Minibinder designs against a bacterial MmcQ/YjbR family DNA-binding protein

Target, the MmcQ/YjbR family protein: MLGFLCSLEKVGSSKSLIHPTMPKKVDQLARVRKICFSLPEVTEVGAWGAPTFRIRSKMFAMYREDHHGDGRLGLWLKSTFDQQEALLEFDPIRFFKPAYVGPRGWIGLHLDKNSDEEVSFHVKEAYKLIAPRKLLEKFNI

Starting binder, 64 residues: SKEIMETIAKIITLMKLLMEMEAEKKKASGEEREELAEIIKEVSKDLDETIKELERLLEEAANQ

In silico complex, binder last:
Amino acid sequence: MLGFLCSLEKVGSSKSLIHPTMPKKVDQLARVRKICFSLPEVTEVGAWGAPTFRIRSKMFAMYREDHHGDGRLGLWLKSTFDQQEALLEFDPIRFFKPAYVGPRGWIGLHLDKNSDEEVSFHVKEAYKLIAPRKLLEKFNI
Amino acid sequence: SKEIMETIAKIITLMKLLMEMEAEKKKASGEEREELAEIIKEVSKDLDETIKELERLLEEAANQ
Repeated sequence: MLGFLCSLEKVGSSKSLIHPTMPKKVDQLARVRKICFSLPEVTEVGAWGAPTFRIRSKMFAMYREDHHGDGRLGLWLKSTFDQQEALLEFDPIRFFKPAYVGPRGWIGLHLDKNSDEEVSFHVKEAYKLIAPRKLLEKFNI
Repeated sequence: SKEIMETIAKIITLMKLLMEMEAEKKKASGEEREELAEIIKEVSKDLDETIKELERLLEEAANQ
């Protein structure tokens, strides 16, 4: 971080406010979009107060960014009861039971605690639960 | 108070969510419709509890 604090402390000019070398925040929504749109026929629909990702109108993922402190910021993914149970039992730091959809077997993952490969794996698993078999075979998924 | 205002804001949010989910359910069929019906029950339960919390907060404020 080259700019914001040092510039404000050492320089009385406005240059410190627009320092071009400041590190950029990870854009978690852009990251999720890239992963989801790598799969065939995925669309994004704003719904339920959040970006949702669907195939043929069926939702498999919801991006939940919560700045109000409920502690469940992350990606909510369609799953199975068996997979939900396993993930919560063995890795409750990286996974959580999301509100409302959790009782239906969905899983939440903390985006800042999962690698791109881990997020991609779980997104693909959610997609496979709802995508038509013919489509999965066509793209070798 | 801040607690009261936050609780009211949550109620409004949950009501808007339910309206949207009910509309989505009307367009859905089969297993998708049944899943949405169960999710709506979870949201409705949270709304009911949040309304009860608001009533509690208002009663406390009125008795002080």

The binder sets two helices against a site made largely of target loops. Helix 1 lies against the target's Trp48 and reaches Ala47 and Arg54. Helix 2 also meets Trp48, and runs past the target's Lys78, Tyr100, Val101, Pro103, Arg104 and Trp106.

All structures and binding outcomes here come from computation, not experiment. Each design is made from, and compared with, the best one so far, called the baseline.

1. V43E puts an acid in place of the binder's Val43, which rests against target Tyr100 from helix 2. Predicted binding is much weaker, and no reliable bound arrangement emerges. The likely cause is the cost of pressing a charge into a nonpolar contact.

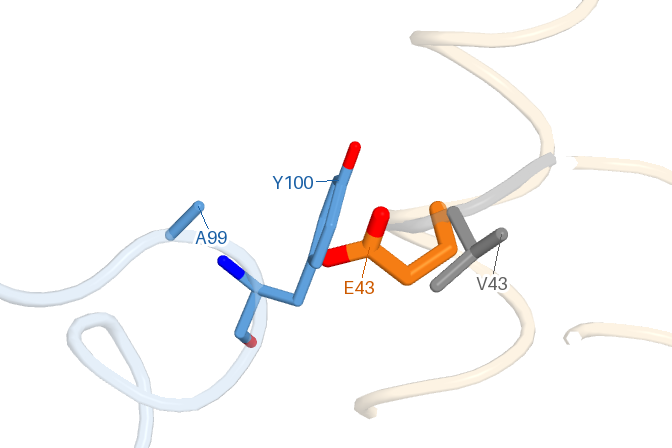
V43E laid onto the earlier design's pose, with the old side chain gray, the new one orange, and target Ala99 and Tyr100 blue. Dashes in these pictures mark polar contacts in a single prediction; the discussion ignores those that don't recur across predictions.

2. E42N replaces a helix 2 glutamate that lies against target Tyr100 and Pro103. Predicted binding is improved, and this design becomes the baseline. Asn42 keeps those contacts and adds a hydrogen bond to the Tyr100 backbone, which probably helps fix the helix against the loop.

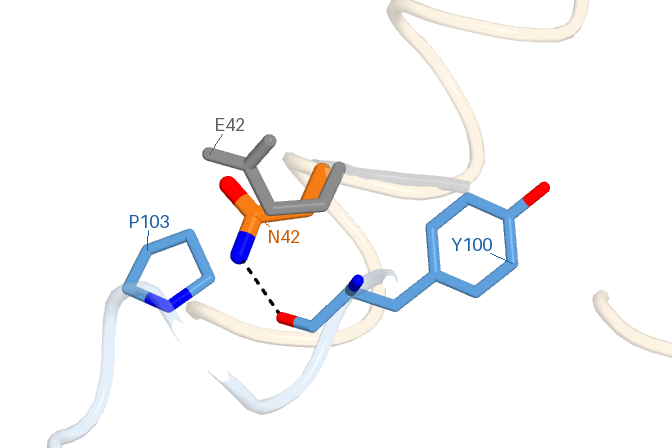
E42N beside target Tyr100 and Pro103.

3. I39L alters the helix 2 isoleucine nestled among target Trp48, Tyr100 and Val101. The replacement is predicted to destabilize the complex greatly, and the binder cannot be placed with confidence. Leucine has the same size but branches farther from the backbone, so shape appears to matter here.

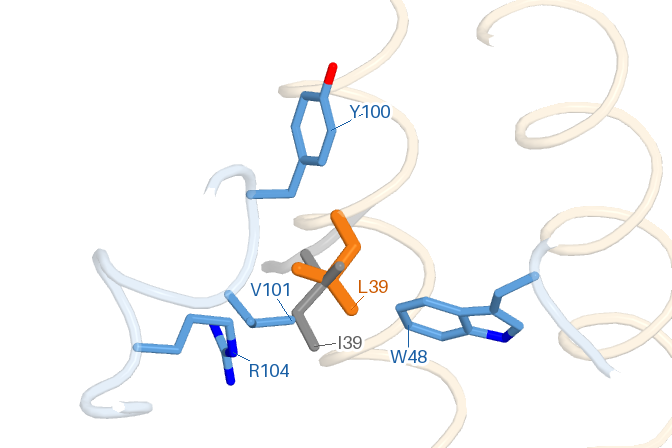
I39L among target Trp48, Tyr100, Val101 and Arg104.

4. E35F removes a helix 2 glutamate that forms a salt bridge with target Lys78, hydrogen-bonds to Trp106 and touches Arg104. Predicted binding is reduced. The ring meets target Val101, Arg104 and Trp106, while binder Asn42 loses contact with target Pro103. Nonpolar packing apparently does not repay the lost polar interactions.

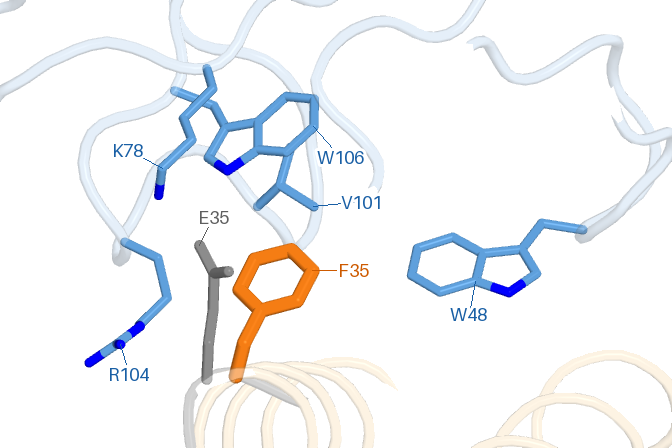
E35F with target Trp48, Lys78, Val101, Arg104 and Trp106.

5. E38D shortens the helix 2 acid that leans on target Arg104. This is predicted to strengthen binding, and it joins E42N in the baseline. Asp38 stays against Arg104 and now forms a salt bridge with it, although binder Asn42 leaves target Pro103. The shorter side chain seems to position its charge better.

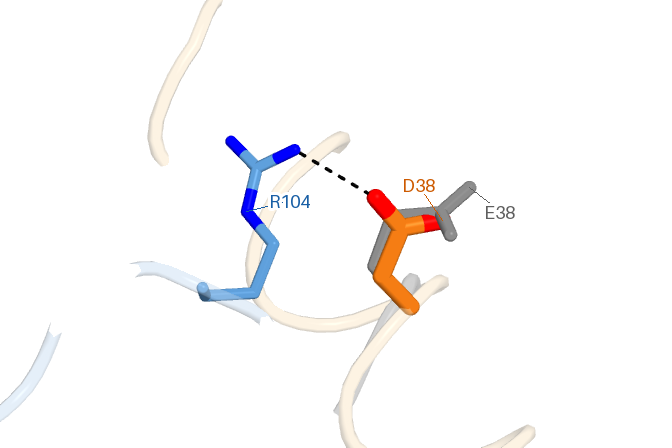
E38D beside target Arg104.

6. D46Y replaces the helix 2 aspartate that touches and hydrogen-bonds to target Tyr100. Predicted binding is sharply reduced. The new ring contacts Tyr100 without that bond. Binder Leu14 and Leu17 gain packing against Tyr100, while Asn42 shifts its packing to target Pro103. The missing hydrogen bond probably outweighs the added contact.

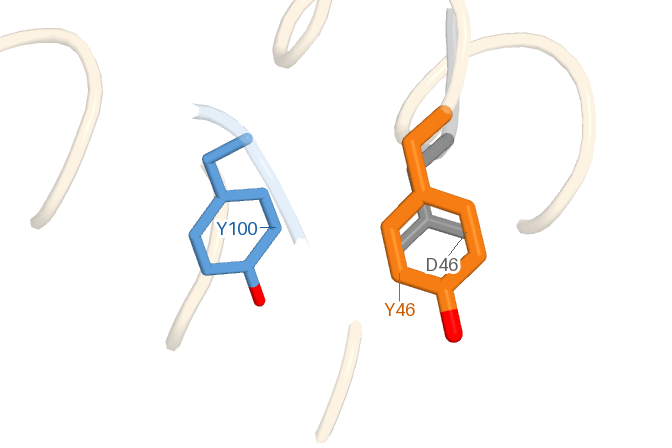
D46Y beside target Tyr100.

7. N42A and V43T together change the asparagine bonded to the backbone of target Tyr100 and the valine resting against that residue. The pair is predicted to be very harmful. Ala42 only grazes Tyr100, while Thr43 keeps contact. Binder Leu14 also meets Tyr100, and binder Glu20 leaves target Ala47. The lost bond, the added hydroxyl or both could be responsible.

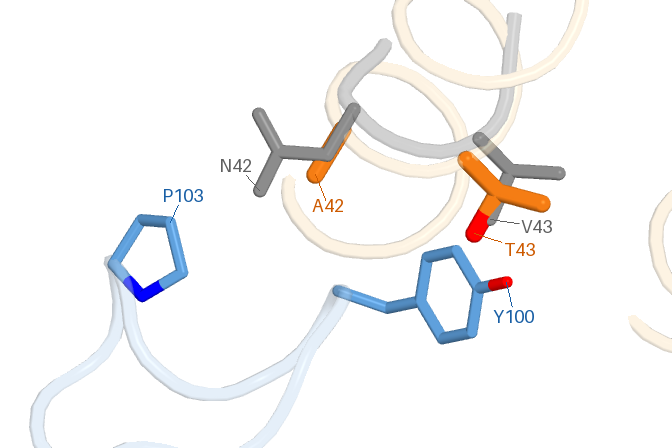
N42A and V43T with target Tyr100 and Pro103.

8. A28S adds a hydroxyl in the binder's loop, where alanine has no lasting contact with the target. Predicted binding is essentially unchanged, and the baseline keeps alanine. Ser28 finds no regular partner either, which likely explains the indifference.

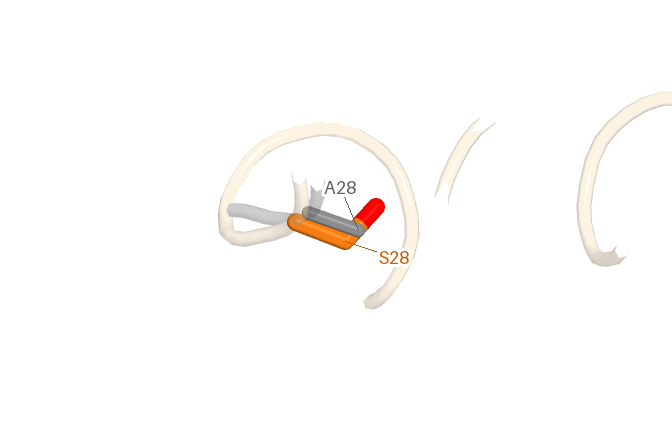
A28S, with no target residue near enough to draw.

9. L14F enlarges a helix 1 leucine that just brushes target Tyr100, while N42I replaces the asparagine bonded to that residue's backbone. Together they are predicted to weaken binding. Phe14 remains marginal, and Ile42 lies against target Tyr100 and Pro103 without the hydrogen bond. That loss is a plausible cause, though the replacements are not tested separately.

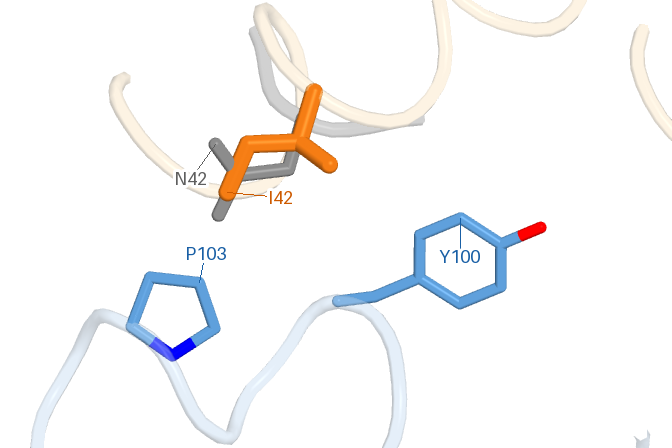
N42I beside target Tyr100 and Pro103.

10. D46E lengthens the binder acid that hydrogen-bonds to target Tyr100. Predicted binding is weaker. Glu46 loses the bond and hardly meets Tyr100, while binder Leu14, Leu17 and Asn42 rearrange their contacts as with D46Y. Charge alone seems insufficient without aspartate's geometry.

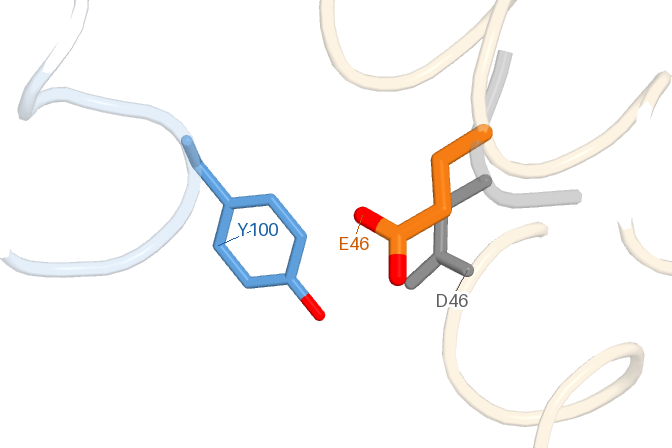
D46E beside target Tyr100.

11. M21A trims the helix 1 methionine lying against target Trp48. This is predicted to weaken binding greatly. Ala21 still touches Trp48, so the contacts alone do not explain the drop, though a methyl group presumably covers much less of the indole ring.

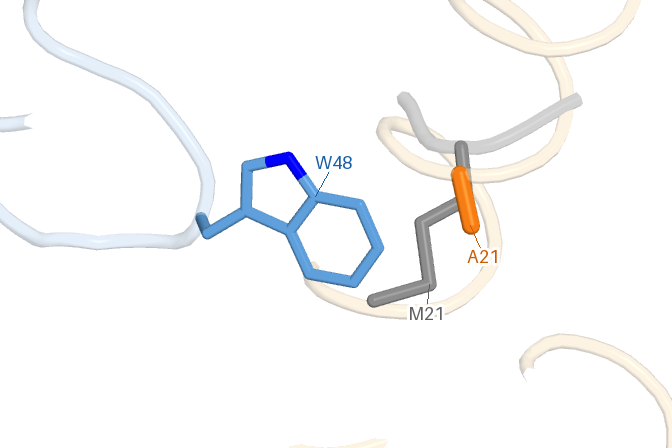
M21A beside target Trp48.

12. M21F gives the same methionine's place against target Trp48 to an aromatic ring. Predicted binding is far weaker, with no dependable model of the complex. A rigid ring may be unable to fit where flexible methionine can.

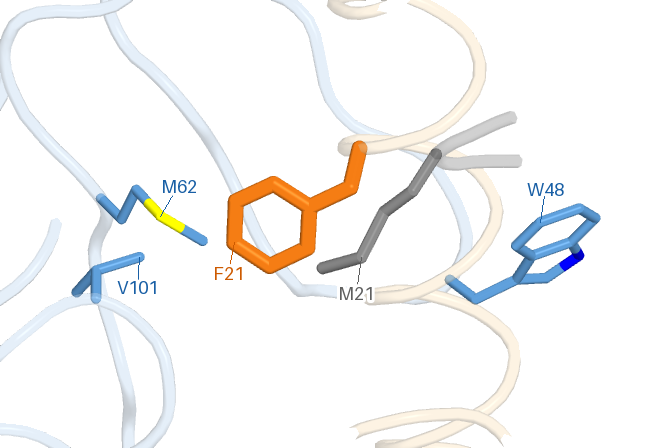
M21F with target Trp48, Met62 and Val101.

13. D38W swaps the binder aspartate paired with target Arg104 for tryptophan. The replacement is predicted to be strongly harmful. Trp38 contacts target Pro103 and Arg104, and binder Ile39 also reaches Arg104, while binder Glu20 leaves target Ala47. The salt bridge is gone, and extra bulk appears a poor substitute.

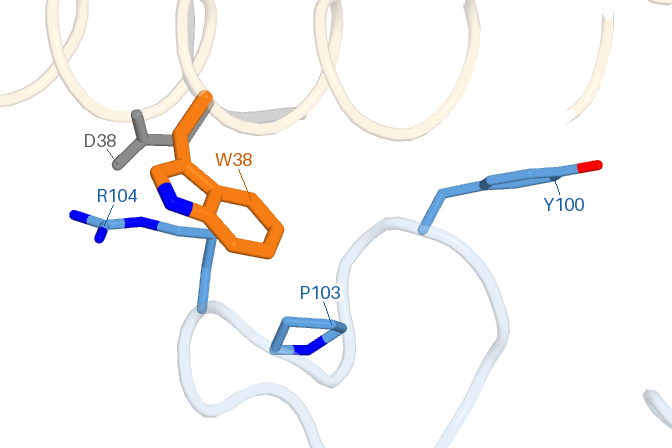
D38W with target Tyr100, Pro103 and Arg104.

14. E20K reverses the charge of a helix 1 glutamate that touches target Ala47 and Trp48 and hydrogen-bonds to the Trp48 backbone. Predicted binding is greatly reduced, and the binder's position becomes uncertain. Lysine's side chain cannot accept a hydrogen bond from a backbone amide, so it probably removes an anchor.

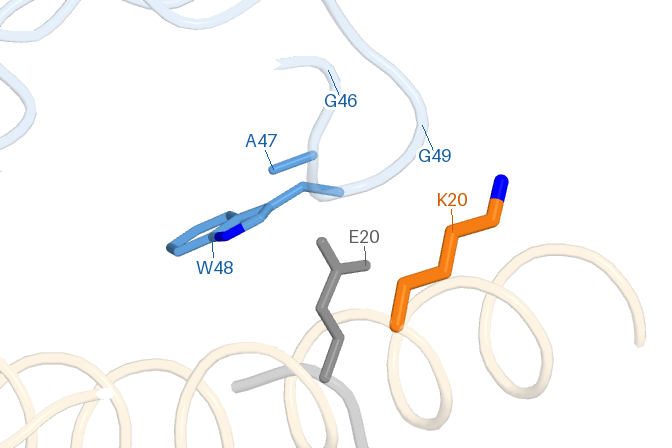
E20K with target Gly46, Ala47, Trp48 and Gly49.

15. N42S puts a smaller polar residue where the binder's asparagine bonds to the backbone of target Tyr100. This is predicted to destabilize the complex. Ser42 still touches Tyr100 but makes no hydrogen bond to it, probably because its reach is too short.

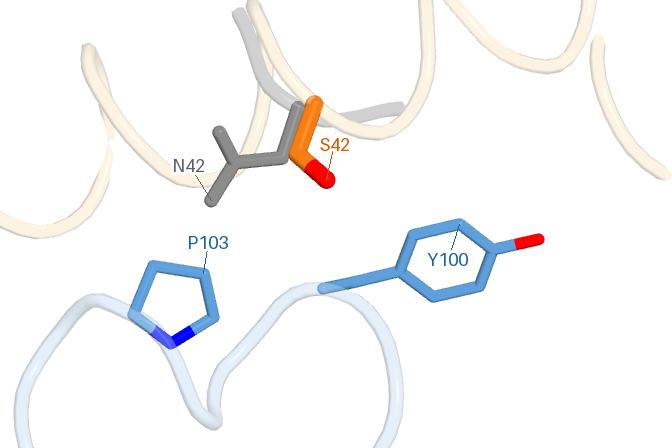
N42S beside target Tyr100 and Pro103.

16. E24R and D38G remove an acid from each binder helix. Glu24 touches and hydrogen-bonds to target Trp48 and forms a salt bridge with Arg54, while Asp38 pairs with target Arg104. Predicted binding is much weaker, and no trustworthy bound structure results. Repulsion from Arg54, lost salt bridges and glycine's tendency to loosen helices could all contribute, and the blame cannot be divided.

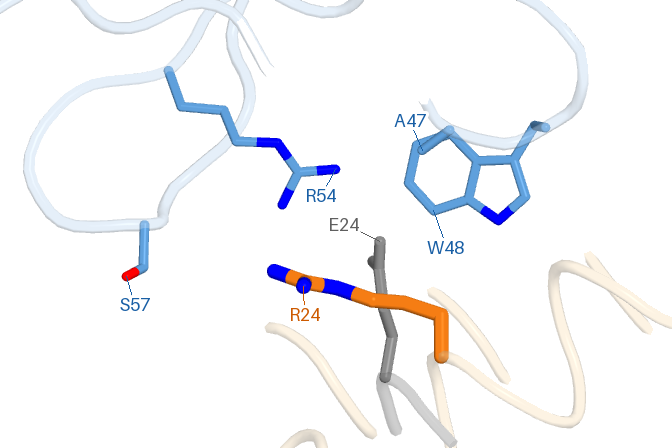
E24R with target Ala47, Trp48, Arg54 and Ser57.

17. L17M and M19R both alter helix 1, where Leu17 rests against target Trp48 and Met19 has no consistent target contact. The pair is predicted to be helpful and enters the baseline. Met17 spans target Trp48 and Tyr100, Arg19 stays clear of lasting contact, and binder Glu20 leaves target Ala47. Methionine's reach is a plausible reason, but neither replacement is tested alone.

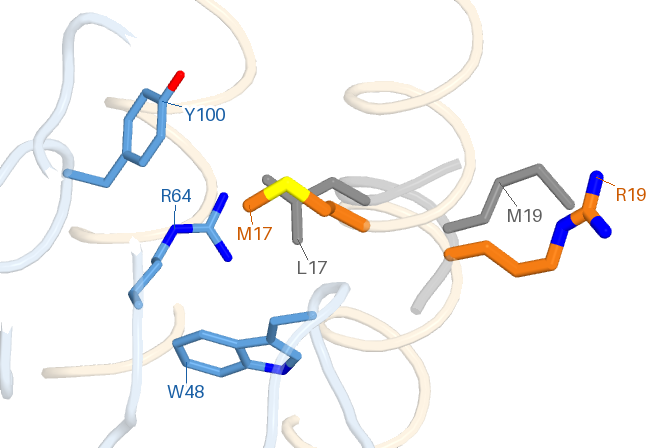
L17M and M19R with target Trp48, Arg64 and Tyr100.

The best design overall carries L17M, M19R, E38D and E42N. Its predicted binding is much stronger than the starting binder's, and its interface is modelled with confidence.

Final binder: SKEIMETIAKIITLMKMLREMEAEKKKASGEEREELADIIKNVSKDLDETIKELERLLEEAANQ

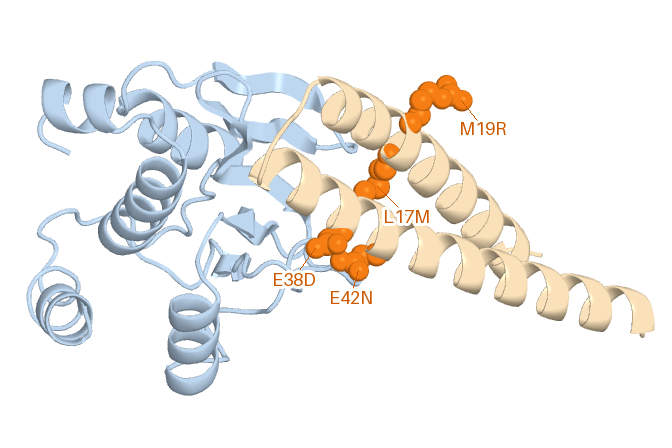
The final complex, with the target pale blue, the binder pale orange, and side chains that differ from the start as orange spheres.

The predictions favor a closely fitted nonpolar core against target Trp48, Tyr100 and Val101, supplied by binder Met17, Met21, Leu36, Ile39 and Val43. Position 21 prefers flexible methionine to a much smaller or an aromatic residue, position 39 prefers isoleucine's branching to leucine's, and position 43 prefers valine to an acid. Binder Leu36 is never varied, nor is Glu32, which touches target Lys58 in the final model, so their importance is untested.

Around that core, the predictions favor polar side chains of matching length. On helix 1, Glu20 bonds to the backbone of target Trp48, and Glu24 engages target Trp48 and Arg54. On helix 2, Glu35 meets target Lys78 and Trp106, Asp38 pairs with target Arg104, and Asn42 and Asp46 hydrogen-bond to target Tyr100. At binder positions 38, 42 and 46, these shorter residues are each preferred to glutamate. The modelled results argue against turning interface acids into bases, trading their polar interactions for aromatic bulk, or giving up asparagine's backbone hydrogen bond at position 42.